# Recognizing the Helical Face of a Bacterial Toxin

A lone tyrosine is the only aromatic residue in this site on a toxin from Alphaproteobacteria. It lies among isoleucines, valines and alanines on a largely helical surface that also carries several charged side chains.

Target sequence: MNYRLSAKAEADLIQIYIDGVQDFGVAQAETYQDKIDQTIELIAENPEMARLRDEITPPVRIHPVHAHVIIYLVDDNRMVRILRVRHGRENWPENPIG

Starting minibinder, 81 residues: SLEEVVAEGARIFEELLAALRREGVLDDEELDEWRDRFNKIRDFARSQRDKRSEAETIRIFRWVARRLIRALRELLEAARQ

In silico complex, binder last:
């Protein structure tokens, strides 16, 4: 509702879906995506529940969901901007947005 | 058929992109990024034909296409407020 996915975050979700269909089948891929959607909605309802991680450059907020992390910011209008959805085993802290 | 569903999805998708371009919401690079996402799911669904039923390939395509179309509609609605 009060959130927007970046172009890269949309691409991340599509790749996660494709991988899920290939690895586990359509039903499981859809269930996993529903969980991501629910988590994004929770973030949108509670934008500052995750602290801003100043130790990361640029600073971002993160929220885990199963094997992935949702990387986001809250802008001046309290819009949640979902920047990336990266696999937790990636080295996302080195380049979280990129 | 998958191709009929893809064609209808493409029509809706391109109409939304054209509207977003007219409203100044998306520049040419951003339009190409959205097109790349649409083409990726189209190509993936097509690649699944020999492994899955036609109904299941349509389900795959529709799942992602509906997300993309919804996202574009939300952008357009926000721009027109």

Nothing here is measured experimentally; structures and binding effects alike are computational predictions.

The binder meets the toxin with helices 2 and 3, and its W63 and V64 start out against that tyrosine, target Y17. Target residues are labelled as such, and all others belong to the binder. Each trial is compared with the parent sequence, the best design so far, and its mutations are carried forward only where stated.

## Helix 2 and its neighbour

Trial 1 combines E33K and K40R in helix 2. E33 has no lasting contact, while K40 hydrogen-bonds to target Q15 and rests against target I18. The sequence containing both is predicted to bind about as tightly as its parent. Neither new side chain holds a contact, although A71 reaches target E10, so the lysine's interactions seem dispensable here.

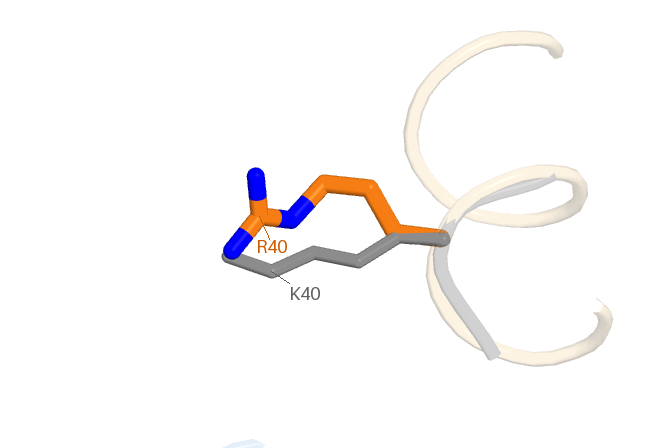
K40R with the old binder laid onto the new pose, old side chain gray and new orange; target residues, otherwise blue, are too distant to appear. The close-ups each come from a single predicted structure, whose polar contacts are dashed; the text follows the consensus of the predictions, so the two can differ.

Trial 2 makes R37A and K40I, replacing an arginine that lies against target A7 and the same lysine. Predicted binding is enhanced, and this becomes the parent sequence. A37 meets target A11 and I40 meets target I14, while W34, I41 and L68 gain target A7, Y17 and E10, respectively. Shorter, nonpolar side chains may let the helices nest better, though neither mutation can be credited alone.

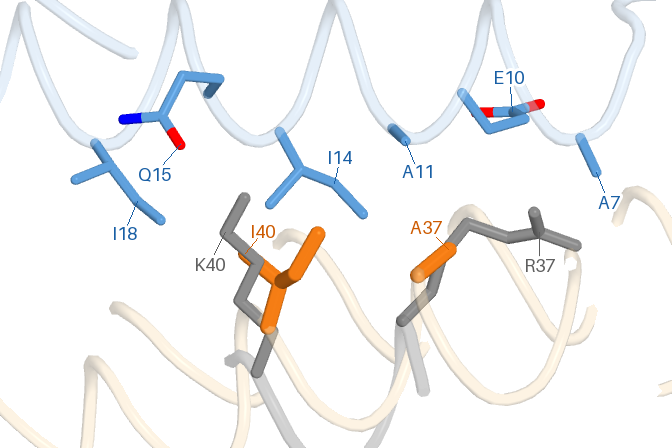
R37A and K40I beside target A7, A11, I14, Q15 and I18.

Trial 3 introduces T57G and R67L in helix 3. T57 has no regular partner, whereas R67 forms a salt bridge with target D37. Modelled in complex, the variant is seemingly a much weaker binder. L67 touches target L13 and R70 pairs with target E10, but W34, A37 and I40 lose contacts. Both the missing bridge and a helix-loosening glycine could contribute.

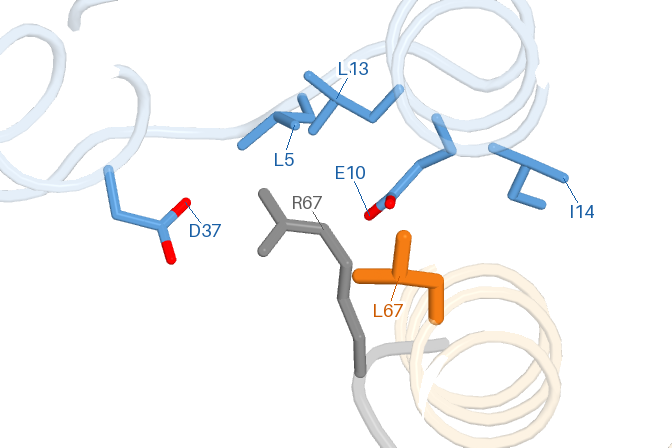
R67L among target L5, E10, L13, I14 and D37.

Trial 4 pairs A37M with F44I in helix 2. A37 touches target A11, and F44 spans target I18, V21 and Q22. In this model, the pair appears to leave the binder worse at binding. M37 keeps its partner, but I44 reaches only target I18, and W34, I40 and I41 lose contacts. Reduced reach at 44 or added bulk at 37 may unseat the helix.

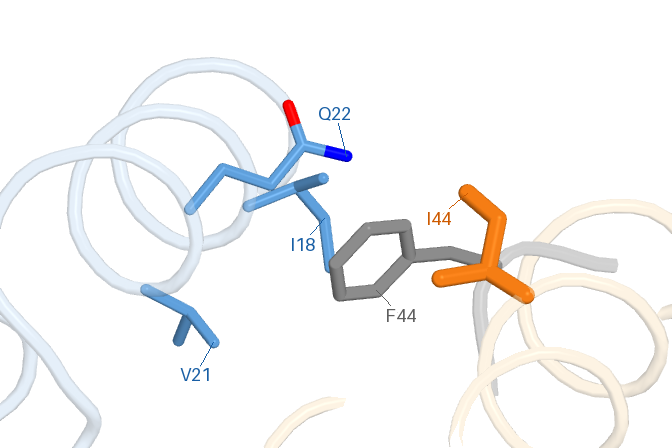
F44I opposite target I18, V21 and Q22.

Trial 5 makes E33I and the reversion I40K. In the parent, E33 leans on target K8 and I40 on target I14. With both in place, the target is predicted to be engaged better, and the variant becomes the parent sequence. I33 covers target A7 and K8, while K40 regains target Q15 and I18. Isoleucine plausibly suits the alanine methyl and the lysine's hydrocarbon stem, though its share of the gain is unresolved.

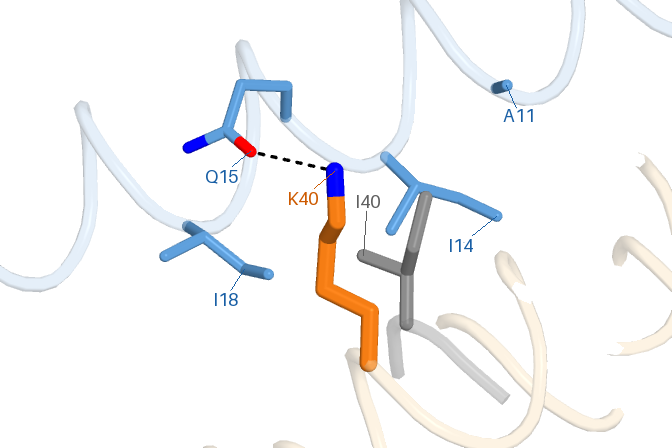
I40K near target A11, I14, Q15 and I18.

## Polar contacts and the adjoining nonpolar surface

Trial 6 combines R52Q and R67A. R52, in the loop before helix 3, hydrogen-bonds to the backbone of target V21, and R67 now bridges target E10 and D37. In silico, the mutations should lower affinity sharply. Q52 only grazes target V21, and A67 has no stable partner. Leaving both carboxylates without their arginine is a likely cost, although the loop bond also disappears.

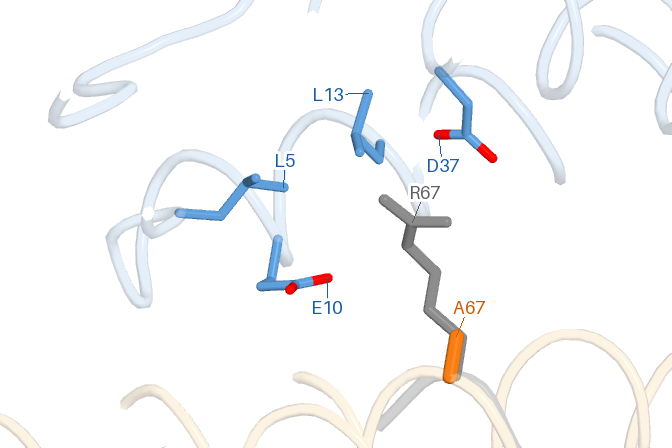
R67A with target L5, E10, L13 and D37.

Trial 7 introduces A37G and K40E. A37 just brushes target I14, and K40 engages target Q15 and I18. The sequence containing them is predicted to bind more loosely. G37 still skims target I14, and E40 keeps target I18 without the hydrogen bond. Since trial 1 tolerates losing that bond, charge reversal or glycine's flexibility is the likelier cause.

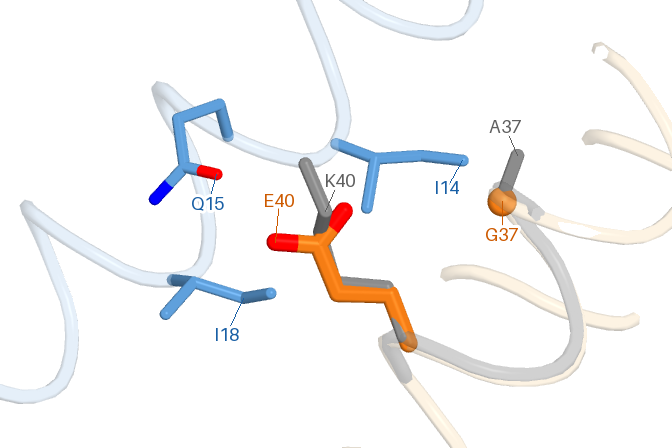
K40E and A37G facing target I14, Q15 and I18.

Trial 8 makes I33A and R46M in helix 2. I33 covers target A7 and K8, while R46 has no persistent contact. Computed binding is diminished. A33 scarcely reaches target A7 and M46 remains unengaged, suggesting that position 33 needs more nonpolar surface than a methyl group, though an indirect effect of R46M is possible.

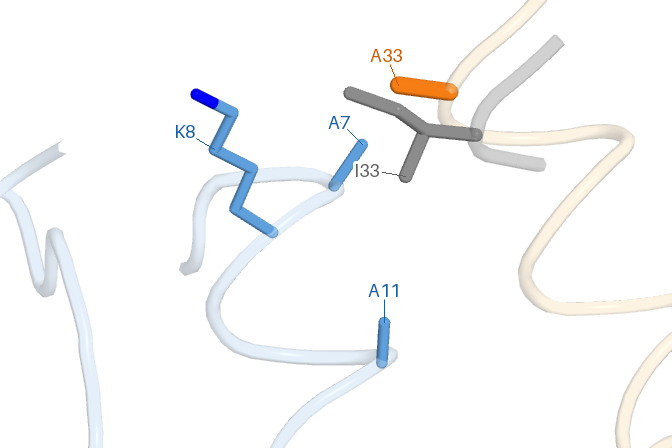
I33A beside target A7, K8 and A11.

Trial 9 pairs F44W with R67Y. F44 spans target I18, V21 and Q22, and R67 bridges target E10 and D37. The modelled variant is seemingly a far weaker binder. W44 keeps those partners and adds a hydrogen bond to target Q22, while Y67 hydrogen-bonds to target E10 and touches target I14. The salt bridges and R52's backbone bond vanish. Neutral hydrogen bonds probably cannot replace the charge pairing, and tryptophan's bulk may also matter.

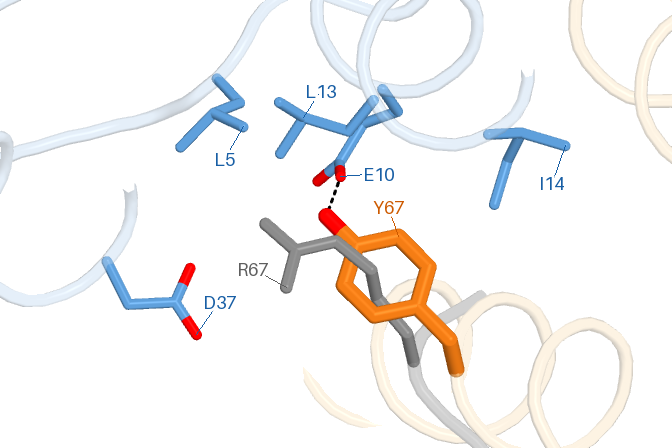
R67Y among target L5, E10, L13, I14 and D37.

## Aromatic contacts and the loop

Trial 10 combines W34Y in helix 2 with V64G in helix 3. W34 lies against target A7 and E10, and V64 against target I14 and Y17. In this model, the pair appears to improve binding, and it joins the parent sequence. Y34 retains the tryptophan's partners, while G64 hardly reaches target I14. Binder E30, A37 and I41 gain target A7, A11 and I18, respectively. Removing bulk may let helix 2 settle closer, but the two mutations' effects cannot be separated.

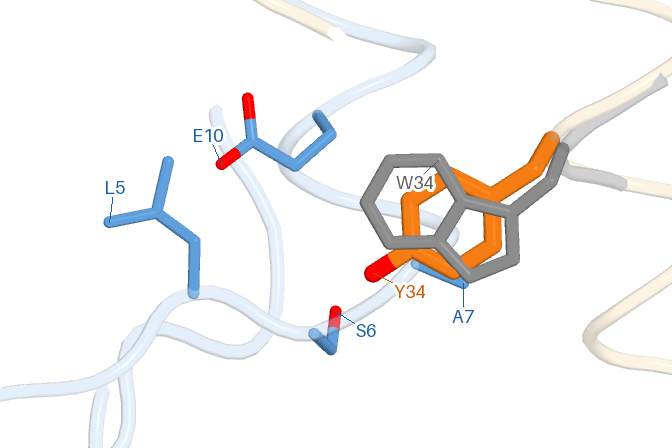
W34Y next to target L5, S6, A7 and E10.

Trial 11 makes R52Q and R59Q. R52 bonds to the backbone of target V21, while R59, in helix 3, touches target V26 and forms a salt bridge with target E30. With both glutamines in place, predicted engagement roughly matches the parent's. Q52 loses its contact, but Q59 keeps target V26 and hydrogen-bonds to target E30. This tolerance of R52Q points to R67A as the main cost in trial 6.

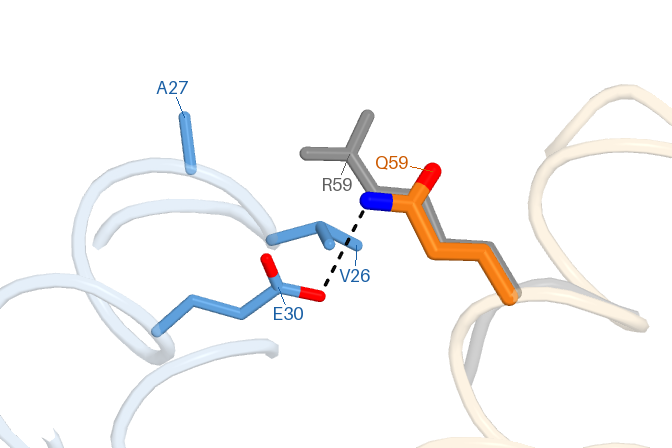
R59Q near target V26, A27 and E30.

Trial 12 introduces F44L and R52F, changing the ring over target I18, V21 and Q22 and the loop's hydrogen-bond donor. In silico, affinity should hardly change. F52 only brushes target V21, and a few contacts shift elsewhere. L44 keeps all the ring's partners, unlike isoleucine in trial 4, perhaps because leucine branches farther from the backbone.

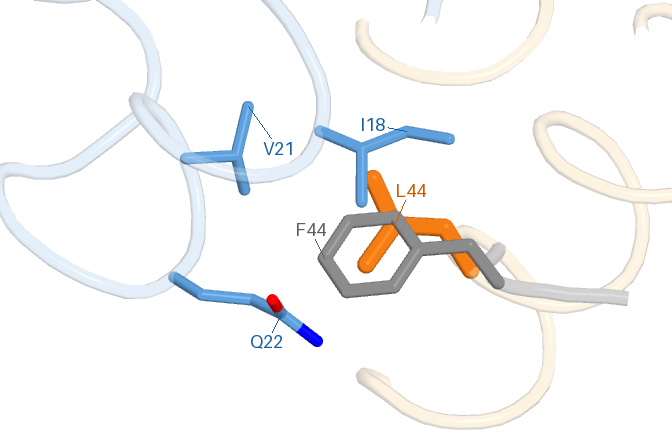
F44L opposite target I18, V21 and Q22.

## Along helix 2 and around the rim

Trial 13 pairs E29D with I33V. E29, early in helix 2, grazes target K8, and I33 covers target A7 and K8. The resulting sequence is predicted to bind with similar tightness. D29 has no lasting contact, while V33 retains both partners, so valine apparently offers enough nonpolar surface.

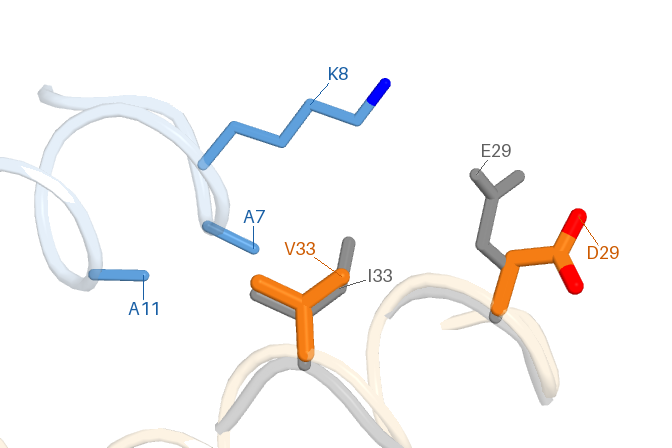
I33V and E29D with target A7, K8 and A11.

Trial 14 combines I41L and R52I. I41 rests against target Y17 and I18, and R52 bonds to target V21. Predicted binding is essentially preserved. L41 only skims target I14 and I18, I52 is unengaged, and K40 loses its partners. The contacts do not explain why these losses cost so little.

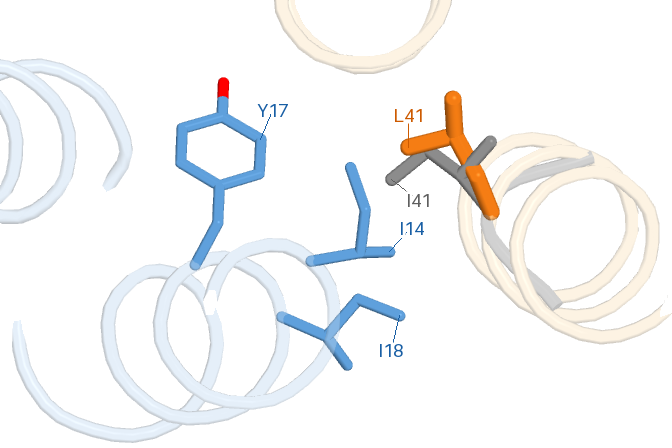
I41L beside target I14, Y17 and I18.

Trial 15 makes E29K and R52Q, altering a marginal contact with target K8 and the backbone bond to target V21. Modelled in complex, the variant is seemingly no different as a binder. K29 brings a like charge near target K8, and Q52 brushes target V21. Water may screen the repulsion at this edge.

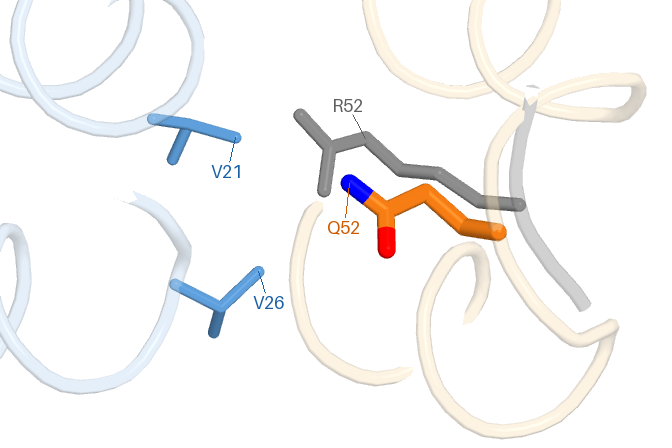
R52Q near target V21 and V26.

Trial 16 introduces V25I and D27T in the loop before helix 2, where neither residue maintains a target contact. In this model, binding appears no better or worse. The replacements are equally unengaged, as befits a loop outside the interface.

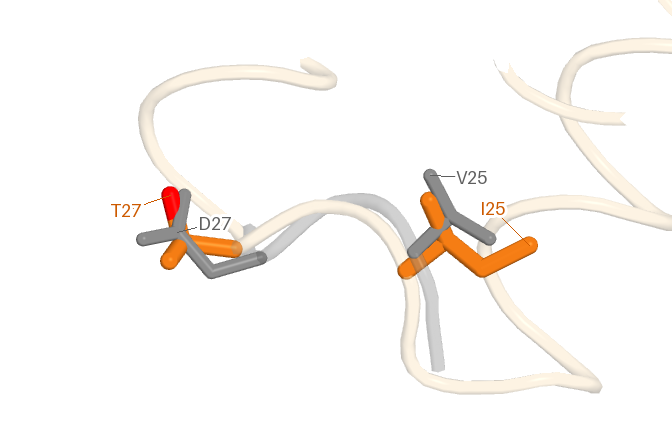
V25I and D27T, with no target residue near enough to draw.

Trial 17 pairs A10R in helix 1 with A71S in helix 3. A10 has no regular partner, and A71 touches target E10. With both in place, the target is predicted to be engaged about as well as by the parent. R10 stays unengaged, while S71 adds a hydrogen bond to target E10 that may merely repay the cost of displacing water.

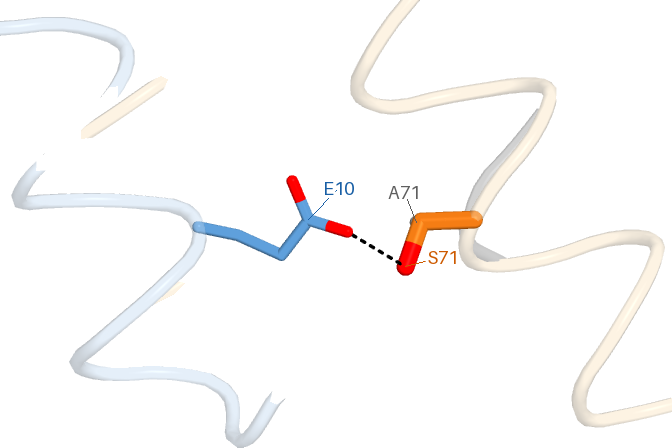
A71S next to target E10.

Trial 18 combines F44L and R52E. F44 spans target I18, V21 and Q22, and R52 bonds to the backbone of target V21. In silico, affinity should stay about the same. L44 again keeps the ring's partners, and E52 holds no contact, suggesting that charge matters little at this loop position.

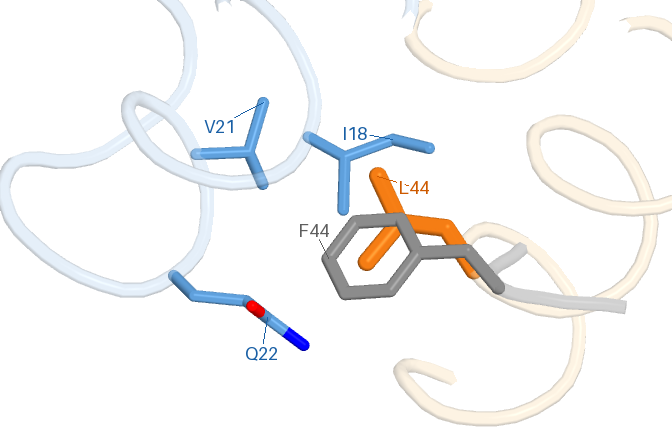
F44L with target I18, V21 and Q22.

## The interface as a whole

The best design in the series is that of trial 10. It carries E33I, W34Y, R37A and V64G, and is predicted to bind far better than the start, with a confidently modelled interface.

Final sequence: SLEEVVAEGARIFEELLAALRREGVLDDEELDIYRDAFNKIRDFARSQRDKRSEAETIRIFRWGARRLIRALRELLEAARQ

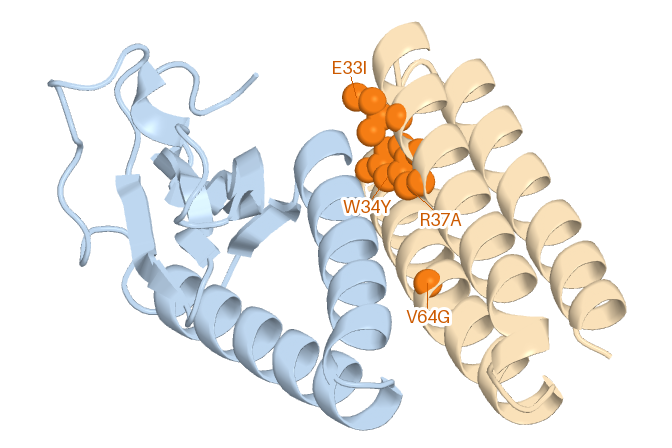
The final complex, target pale blue and binder pale orange, with side chains that differ from the start as orange spheres.

The predictions most clearly favor arginine at 67, paired with target E10 and D37. Variants with leucine, alanine or tyrosine there all fare far worse, although each carries a second mutation.

Along helix 2, they favor nonpolar side chains of fitting size: isoleucine or valine at 33 against target A7 and K8, alanine at 37 opposite target A11, isoleucine or leucine at 41, and phenylalanine or leucine at 44 over target I18, V21 and Q22. Tyrosine at 34 and glycine at 64 are supported only as a pair. W63 against target Y17 and I60 against target V21 and V26 extend the surface but are untested.

Positions 29 and 52 tolerate varied chemistry, and glutamine serves at 59. With the caution that paired mutations require, the models argue against alanine at 33, methionine or glycine at 37, glutamate in place of K40, isoleucine at 44 and, above all, losing the positive charge at 67.